A binder for the MvdC/MvdD family ATP grasp protein from Streptomyces faced a mixed chemical problem. The site, spread over helix, strand and loop, set hydrocarbon side chains among acidic and basic ones. Covering the hydrocarbon could be rewarding, but any charge buried along with it would need a partner to replace the water it lost.

The target sequence, possibly one domain of the protein, was: MARTVLVVTALEDVTADWVIAALNERGVTVVRVDPADVGPRLSFGFRIGADAPAWSGLLRTESRDVELGEVGAVYHRRPTPFRDRFARLPRQQRDFAAVEARHGLGGVLNDLRSAVYVNRPAAVARAEFKPGQLRRFAELGLRIPATLVTNDLVAARDFAARHPSVVCKTFRGLPPGEDGRAGAIWTQRVHSDDSTTRSR

The starting binder, a nanobody of 120 residues, was: QVQLVESGGGLVQPGGSLRLSCAASGFSLRDLGMSWVRQAPGEGFEWVSSISYRGRTRDGDSAKGRFTTSRDDAKNTLYLQMSNLQPEDTGVYYCATGGPGRSAKGYFSWGQGTQVTVSS

A model of the two together, with the target as the first chain:
């Protein structure tokens, strides 16, 4: 079915170049990404909900886009730490943005159920990341709210337009002065008594 | 099959310019780092410059300020624009797959080379 290989590594990686050259020779579709490029060079809109109990959506890079459903394998190497992406921010803001990117973008990319993972860091605490928890709950038949993980304002507006009310509960008060490209989680409001208020 | 073919070399006077090309066939350059390497007569290989899969370049000491590396993934081609050439730039220029480095250990596919000769 899907034959795209997602190669997760830093901008310069000779071993990755070797592997990608071999895959390209075999006609295998490759998308190479450093998740630390989150922001202008890397945007995403990942969604999950009761009707689709697996993460789906689009990862957009400068060179090409990939649908998560098309990813058959993930080859993990040595991506740039998220802290280095945000190194020009004051330390508290840097640490905050790095954690949010790791849990959002990182959490989804480490939870692709139809993909074979190669060199995945041992015991990546996917149970510690909210995207993996949501997917696991949905697989067990538990009701989860419709959820979007994105750093793209257009995707967020589209999600808000399709749902009666939404909250952004994520990434802790979206970093001021940062372009918001670290990502956020948008979810359908599900509070029973306190959620009689509607937006829209 | 899998090939890298350099072209654009030739004889040029000191101070002149040349544009080298490296066409790949049998595989795609997409998502690969690429490098230019040269070998002067009787010398070992010298790293000239590298370009990441997204276009970020790094230049060796001999290339700084004079050479510009670029890529066109749609044409599956790597370029080296050389200016202000001097006799010490004479040699065979190769393109290679692989990231930046000062040794040949980081390169794993090479073209046949194109001769650049700078003389008055």
């Amino acid at each position: 079915m899907a034959r795209t290989v997602l190669v997760v590594t830093a901008l310069e990686d000779v071993t990755a170049d070797w592997v990608i050259a071999a895959l390209n020779e075999r006609g295998v579709t490759v998308v190479r990404v450093d998740p630390a490029d989150v922001g202008p060079r890397l945007s995403f809109g990942f969604r999950i909900g009761a009707d689709a109990p697996a993460w789906s959506g689009l990862l957009r890079t400068e060179s090409r886009d990939v649908e998560l459903g098309e990813v058959g394998a993930v080859y993990h190497r040595r991506p740039t730490p998220f802290r280095d992406r945000f190194a020009r921010l004051p330390r508290q803001q840097r640490d905050f943005a790095a954690v949010e990117a790791r849990h959002g973008l990182g959490g989804v990319l480490n939870d692709l159920r139809s993909a074979v993972y190669v060199n995945r860091p041992a015991a990546v605490a996917r149970a510690e990341f909210k995207p993996g928890q949501l997917r696991r709950f949905a697989e067990l038949g538990l009701r989860i709210p419709a959820t979007l993980v994105t750093n793209d304002l257009v995707a967020a507006r589209d999600f808000a337009a399709r749902h009666p009310s939404v909250v952004c509960k994520t990434f802790r008060g979206l970093p001021p002065g940062e372009d918001g490209r670290a990502g956020a989680i948008w979810t359908q409001r599900v509070h029973s008594d306190d959620s009689t208020t509607r937006s829209r | 099959q899998v090939q890298l073919v350099e072209s654009g070399g030739g004889l040029v006077q000191p101070g002149g310019s040349l544009r080298l090309s490296c066409a790949a066939s049998g595989f795609s350059l997409r998502d690969l780092g690429m490098s230019w390497v040269r070998q002067a007569p009787g010398e070992g290989f010298e790293w000239v410059s590298s370009i990441s899969y997204r276009g970020r370049t790094r230049d060796g000491d001999s290339a700084k300020g004079r050479f510009t590396t670029s890529r066109d993934d749609a044409k599956n081609t790597l370029y080296l624009q050389m200016s202000n050439l001097q006799p010490e730039d004479t040699g065979v220029y190769y393109c290679a797959t692989g990231g930046p480095g000062r040794s040949a250990k980081g390169y794993f596919s090479w073209g046949q080379g194109t001769q650049v000769t700078v003389s008055s």

All structures and outcomes described here were predicted by computation, and none was checked in the laboratory. Residues are numbered sequentially along each chain, not by an antibody scheme. A script chose the mutations, all in the binder, and each variant was built on and compared with the best design so far, the incumbent.

The first variant was p.Asp31Trp/p.Pro100Arg. Asp31, in CDR1, lay against target Ile20 and Arg32 and made a backbone hydrogen bond to that arginine, while Pro100, in CDR3, touched target Glu12. The variant ranked worse than the starting design. It could not be placed reliably on the target, so its contacts were unknown. A bulky indole might have crowded position 31, but the arginine could also have been responsible.

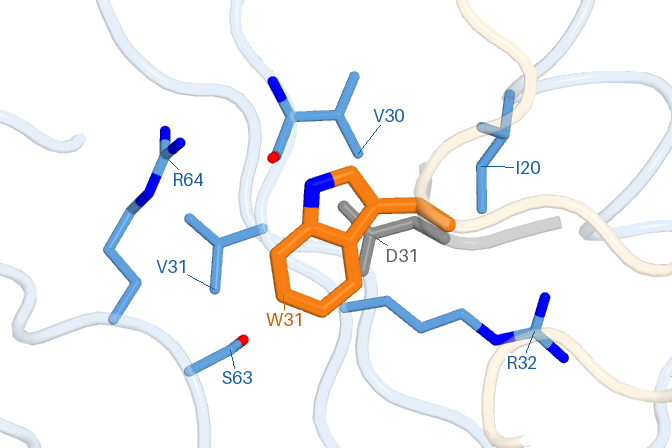
The p.Asp31Trp site near target Ile20, Arg32, Ser63 and Arg64, with the old side chain gray, the new one orange and target residues blue. In every panel, a dashed line is a polar contact in that particular model; the discussion ignores those that don't recur across predictions.

In p.Gly33Leu/p.Phe108Met, CDR1 gave up a glycine whose backbone hydrogen-bonded to target Asp17, and CDR3 a ring that rested on target Asp17, Trp18 and Ala21. The pair was computed to be unfavorable, and no dependable binding geometry emerged. Leucine may have obstructed the close backbone approach that glycine allows, or flexible methionine may have been a poor substitute for a flat ring.

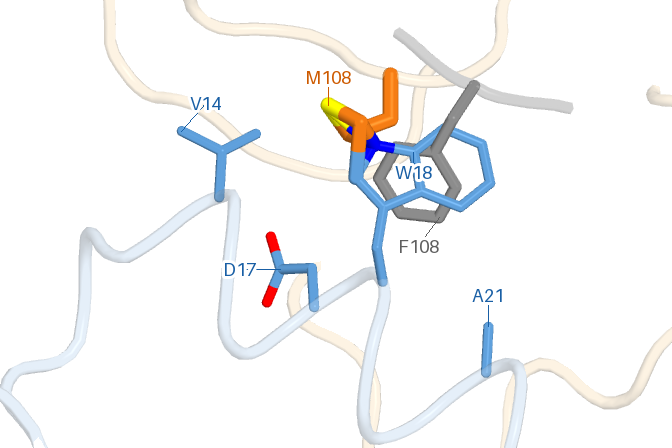
Mutation p.Phe108Met beside target Val14, Asp17, Trp18 and Ala21.

Next came p.Asp31Ile/p.Gly99Arg, which altered the contact with target Ile20 and Arg32 along with a CDR3 glycine whose backbone bonded to target Asp17. This too ranked worse, and its position on the target was uncertain. Arginine might seem a natural partner for aspartate, but a long side chain needs room that a glycine site may lack. The effect of isoleucine could not be separated from it.

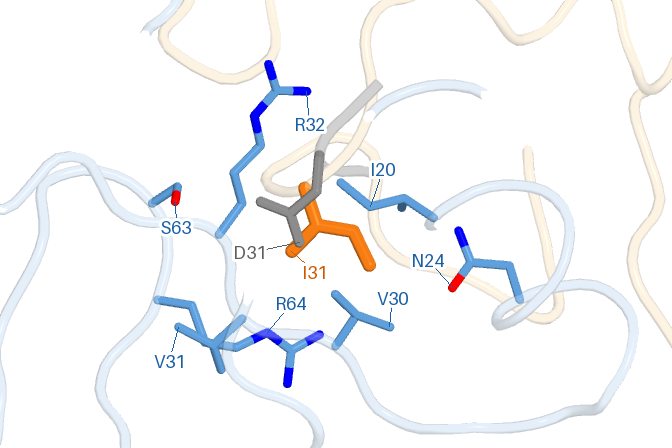
Position 31 in p.Asp31Ile, with target Ile20, Val30, Arg32 and Arg64 around it.

The single mutation p.Arg56Lys exchanged one positive residue for another in CDR2, where Arg56 leaned on target Leu11. The ranking was essentially unchanged, and the starting design stayed the incumbent. Lysine kept the Leu11 contact, and binder Gly106 gained a backbone hydrogen bond to target Trp18 without evident benefit. Both side chains have a hydrocarbon stem, which was probably what this contact required.

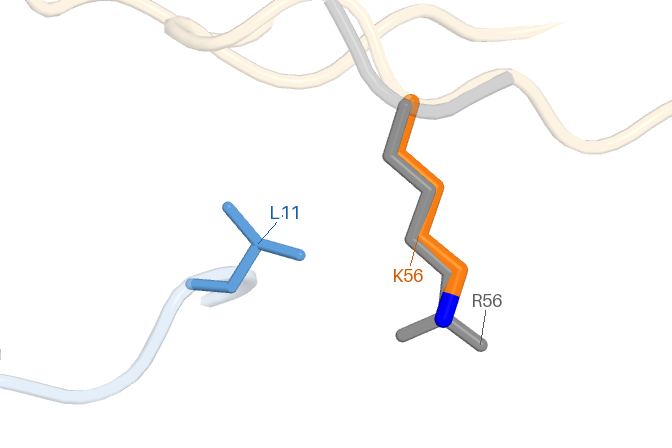
Mutation p.Arg56Lys next to target Leu11.

With p.Asp31Tyr, the aspartate beside target Ile20 and Arg32 was replaced on its own. The computed effect was unfavorable, and the complex was too uncertain to interpret. Here the loss belonged to one mutation. Together with the tryptophan variant, it suggested that an aromatic ring fitted this position poorly.

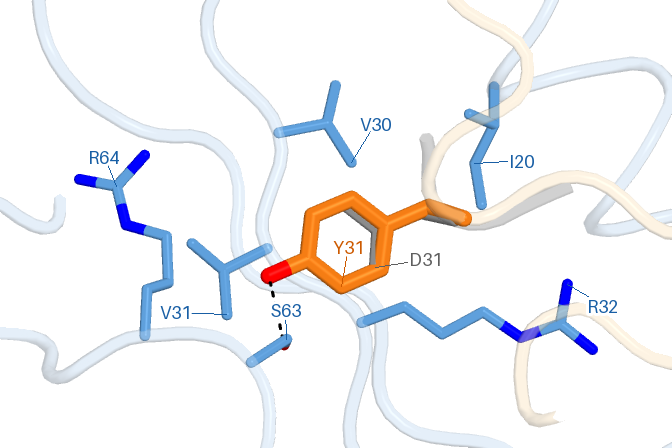
Mutation p.Asp31Tyr among target Ile20, Val30, Arg32, Ser63 and Arg64.

The variant p.Arg54Lys/p.Gly106Asp involved CDR2 and CDR3. Arg54 touched target Leu11 and formed a salt bridge with target Asp37, close to the like charge of target Arg41; Gly106 only grazed target Val14. It ranked below the incumbent and yielded no trustworthy pose. Lysine preserves the charge but not arginine's broad hydrogen-bonding head, and the new aspartate might have put a charge near a nonpolar surface. Either could have mattered.

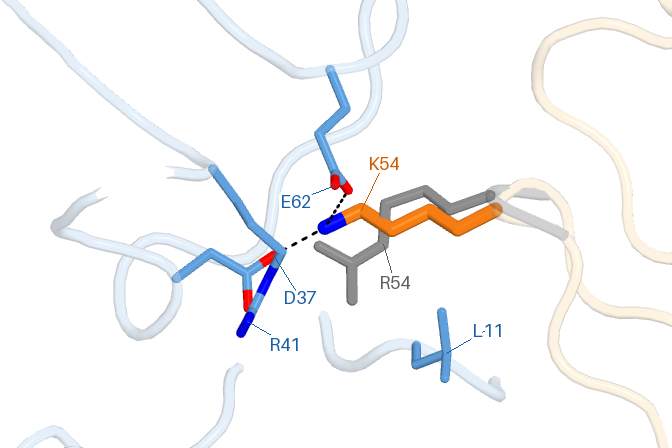
Mutation p.Arg54Lys with target Leu11, Asp37, Arg41 and Glu62.

In CDR1, p.Leu32Tyr enlarged a residue that sat against Asp17, Ile20 and Ala21 on a target helix. The mutation was computed to be unfavorable, with no convincing placement of the binder. Leucine plausibly filled the available space already, leaving too little for a longer, rigid ring with a polar tip.

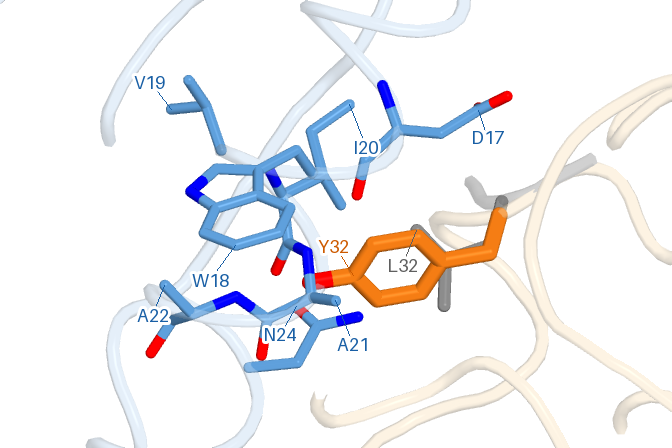
Mutation p.Leu32Tyr, laid onto the earlier design's pose, near target Asp17, Ile20 and Ala21.

The pair p.Tyr53Gly/p.Gly98His removed a CDR2 ring that contacted target Leu11 and Arg32, and added one in CDR3 where glycine merely brushed target Asp17. A worse ranking followed, again without a reliable complex. Removing the tyrosine presumably uncovered useful surface, although histidine might also have been hard to accommodate.

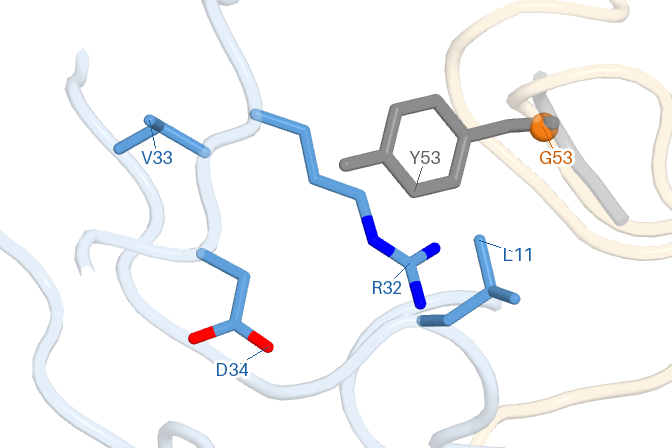
Mutation p.Tyr53Gly, superimposed on the earlier design's pose, with target Leu11, Arg32, Val33 and Asp34.

Another variant, p.Gly33Ala/p.Arg58Leu, added a methyl group at the glycine bonded to target Asp17 and replaced the CDR2 arginine that paired with target Glu12. It ranked worse, and its binding mode was unresolved. Leucine could not form the salt bridge, and even alanine may have been too large at position 33, but the two possible costs could not be told apart.

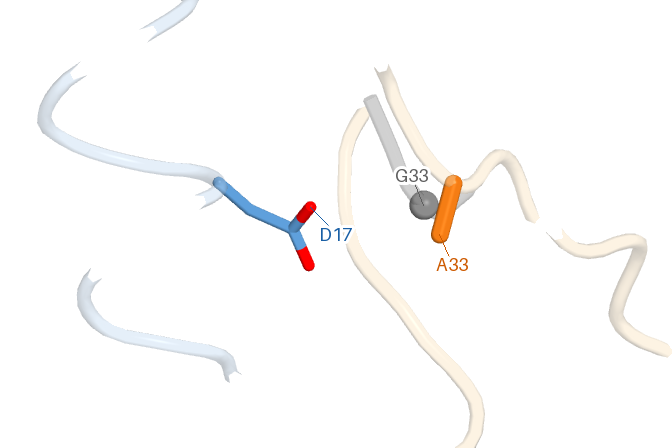
Mutation p.Gly33Ala beside target Asp17.

The variant p.Asp31Leu/p.Pro100Tyr revisited the aspartate on target Ile20 and Arg32 and the proline on target Glu12. It ranked far better and became the incumbent. Leu31 kept the old contacts, including the backbone hydrogen bond, and reached target Val30. Tyr100 spread across target Glu12, Val14 and Asp17 and hydrogen-bonded to Asp17, while binder Arg30 lost its packing against target Arg64.

Tyrosine likely suited this patch because its ring could cover hydrocarbon while its hydroxyl offered a partner to an acid. Leucine also found a nonpolar neighbor, however, so the gain could not be assigned to either mutation alone.

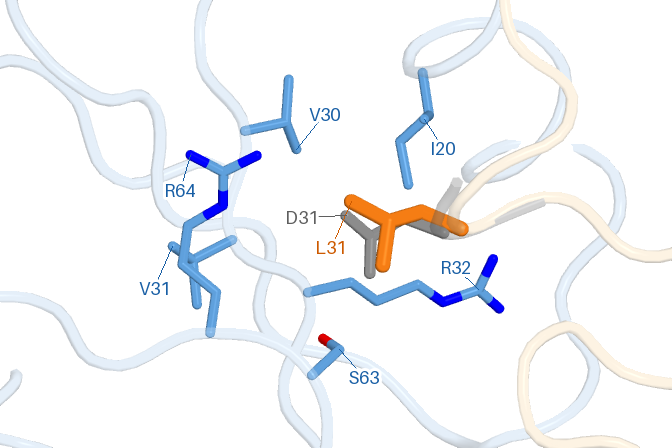
Mutation p.Asp31Leu with target Ile20, Val30, Arg32, Ser63 and Arg64.

On this new background, p.Phe108Val shortened the side chain lying across target Asp17, Trp18 and Ala21. The result was computed to be unfavorable. Valine reached only Trp18, and binder Tyr100 no longer packed against target Asp17. The larger ring apparently both covered the helix and helped to position another part of CDR3, so hydrophobic character alone was not enough.

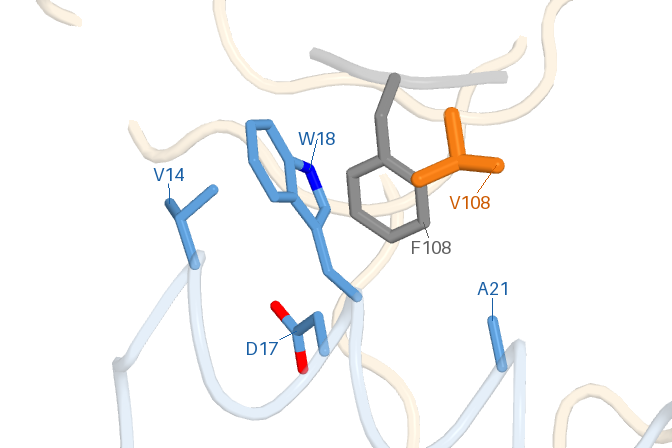
Mutation p.Phe108Val facing target Val14, Asp17, Trp18 and Ala21.

Mutation p.Tyr53Trp enlarged the aromatic residue touching target Leu11 and Arg32. It ranked better and was carried forward alongside Leu31 and Tyr100. Tryptophan retained both contacts and extended to target Ser63. As the only mutation, it earned the credit, probably because the broader indole covered more of a surface where leucine and arginine both offered packing to a flat ring.

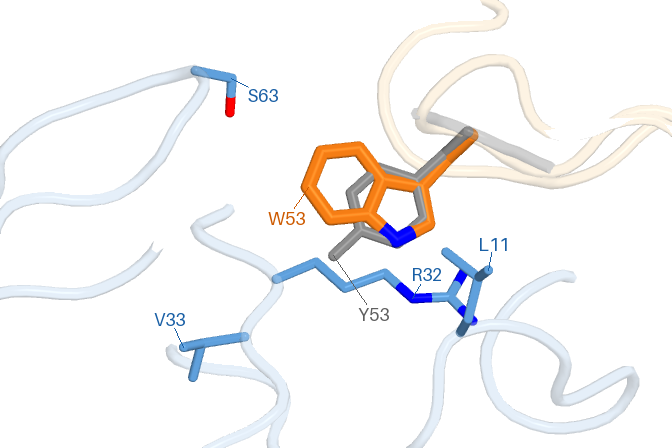
Mutation p.Tyr53Trp with target Leu11, Arg32, Val33 and Ser63.

Then p.Leu31Asp/p.Leu32Ile restored the original residue where leucine touched target Ile20, Val30 and Arg32, and shifted the branch point of its neighbor on target Asp17, Ile20 and Ala21. The combination was computed to be favorable and took over as incumbent. Asp31 gave up Val30 but kept the other contacts, and added a hydrogen bond to target Ser63 and a salt bridge to target Arg64. Ile32 touched the same residues as leucine had, and binder Arg30 again packed against Arg64.

Aspartate had lacked these polar partners in the starting design, so its value may have depended on its altered surroundings, although a better fit of isoleucine could also explain the gain. Leu31 was evidently dispensable, which pointed toward Tyr100 as the more lasting part of the earlier advance.

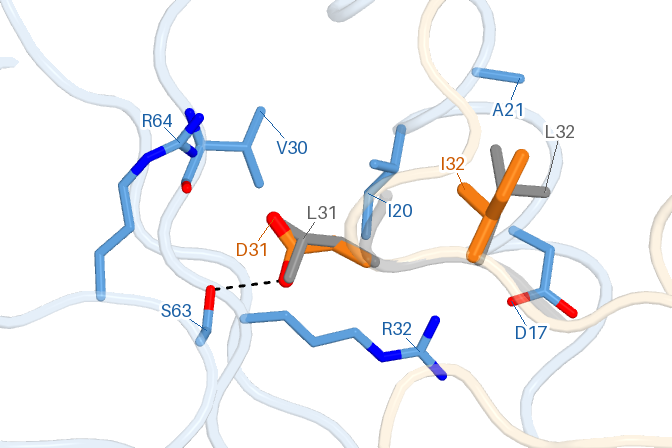
Mutations p.Leu31Asp/p.Leu32Ile with target Asp17, Ile20, Ala21, Arg32, Ser63 and Arg64.

The variant p.Asp31Gly/p.Arg54His replaced two charged residues. Asp31 engaged target Ile20, Arg32, Ser63 and Arg64, while Arg54 touched target Leu11 and by now formed salt bridges to both Asp37 and Glu62 of the target. It ranked far worse. Gly31 kept only the backbone bond to Arg32, and His54 hydrogen-bonded to Asp37 and touched Glu62 without either salt bridge.

Elsewhere, binder Arg30 lost its hold on target Ser63 and Arg64, and framework Val2 left target Glu25. Binder Arg56 paired with Asp37, though near target Arg41, and Trp53 bonded to the backbone of target Arg32. These additions apparently could not make up for dismantling the charge network.

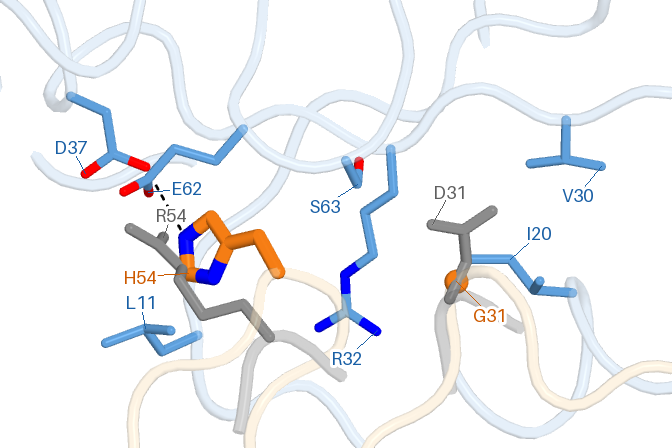
Mutations p.Asp31Gly/p.Arg54His with target Leu11, Ile20, Arg32, Asp37, Glu62 and Ser63.

In p.Arg30Gln/p.Gly98Leu, the CDR1 arginine made a backbone hydrogen bond to target Asn24, bonded to the backbone of target Ser63 and lay against target Arg64 despite their like charges. Gly98 scarcely met target Asp17. The computed effect was strongly unfavorable, and no credible pose remained. Any relief of repulsion may have been outweighed by losing the arginine's reach, or leucine may have crowded the base of CDR3.

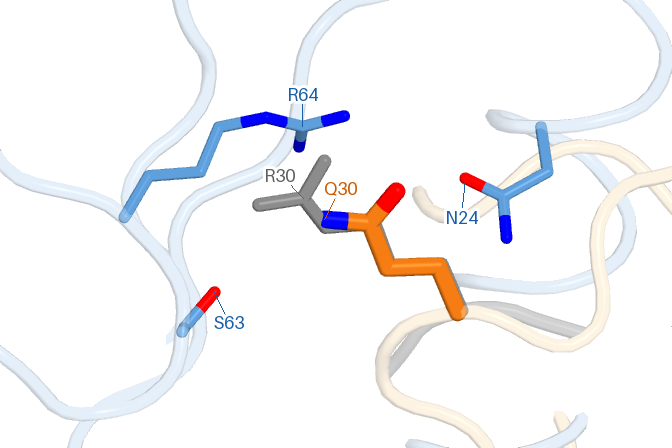
Mutation p.Arg30Gln, laid onto the earlier design's pose, near target Asn24, Ser63 and Arg64.

The pair p.Trp53Tyr/p.Arg58Phe changed the indole, which in this incumbent spanned target Leu11, Arg32, Glu62 and Ser63, and the arginine paired with target Glu12. The variant ranked worse. Tyr53 reached only Leu11 and Arg32, and Phe58 touched Glu12 but could not complement its charge. The result agreed with the earlier preference for tryptophan, though the lost salt bridge may have contributed.

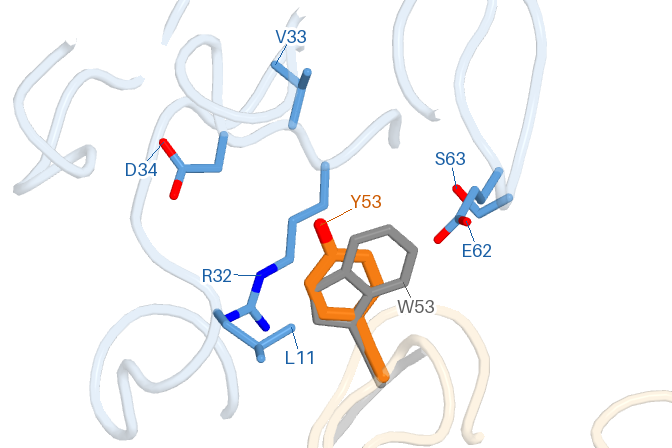
Mutation p.Trp53Tyr with target Leu11, Arg32, Glu62 and Ser63.

With p.Gly33Ser/p.Ser52Arg, larger side chains replaced the glycine bonded to target Asp17 and the CDR2 serine resting on target Leu11. This ranked far below the incumbent, and the binder could not be located with confidence. Both small residues probably occupied tight spaces. Every replacement of Gly33 had fared poorly, but always in company with another mutation.

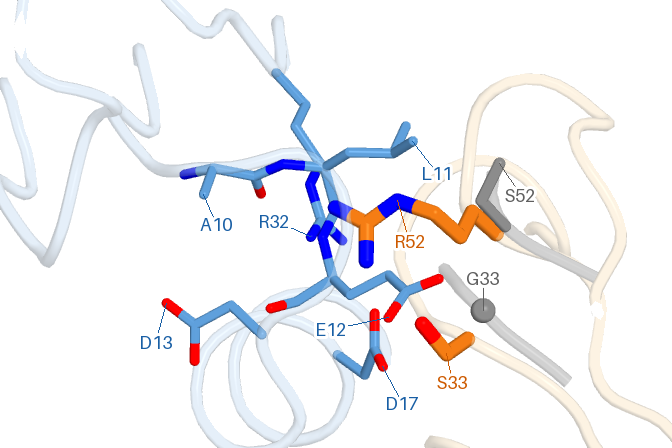
Mutations p.Gly33Ser/p.Ser52Arg, superimposed on the earlier design's pose, with target Leu11, Glu12, Asp17 and Arg32.

The best design overall therefore carried p.Leu32Ile/p.Tyr53Trp/p.Pro100Tyr, with Asp31 restored. It ranked far better than the start, and its interface was predicted with confidence.

Its sequence was: QVQLVESGGGLVQPGGSLRLSCAASGFSLRDIGMSWVRQAPGEGFEWVSSISWRGRTRDGDSAKGRFTTSRDDAKNTLYLQMSNLQPEDTGVYYCATGGYGRSAKGYFSWGQGTQVTVSS

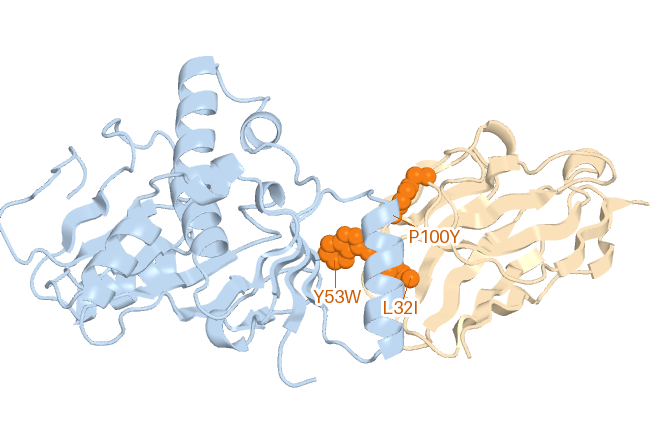
The whole final complex, with the target pale blue, the binder pale orange and side chains that differ from the start as orange spheres.

For this target, the predictions favored aromatic side chains at particular binder positions: tryptophan at 53 across target Leu11, Arg32, Glu62 and Ser63, tyrosine at 100 over target Glu12, Val14 and Asp17, and phenylalanine at 108 against target Trp18. They favored a branched aliphatic residue at 32, on the helix bearing target Ile20 and Ala21. The preferred design also matched charges, with Asp31 facing target Arg64, Arg54 facing target Asp37 and Glu62, and Arg58 facing target Glu12, while Arg30 linked target Asn24 and Ser63. Position 56 accepted either arginine or lysine.

The predictions argued most directly against tyrosine at 31 or 32 and against shrinking 108 to valine. Less certainly, since the evidence came from paired mutations, they discouraged replacing Arg30 or the salt-bridging residues, and enlarging Gly33, Ser52, Gly98, Gly99 or Gly106. Added bulk was predicted to help where it appeared to reach more target surface while leaving close backbone approaches and charge pairs intact.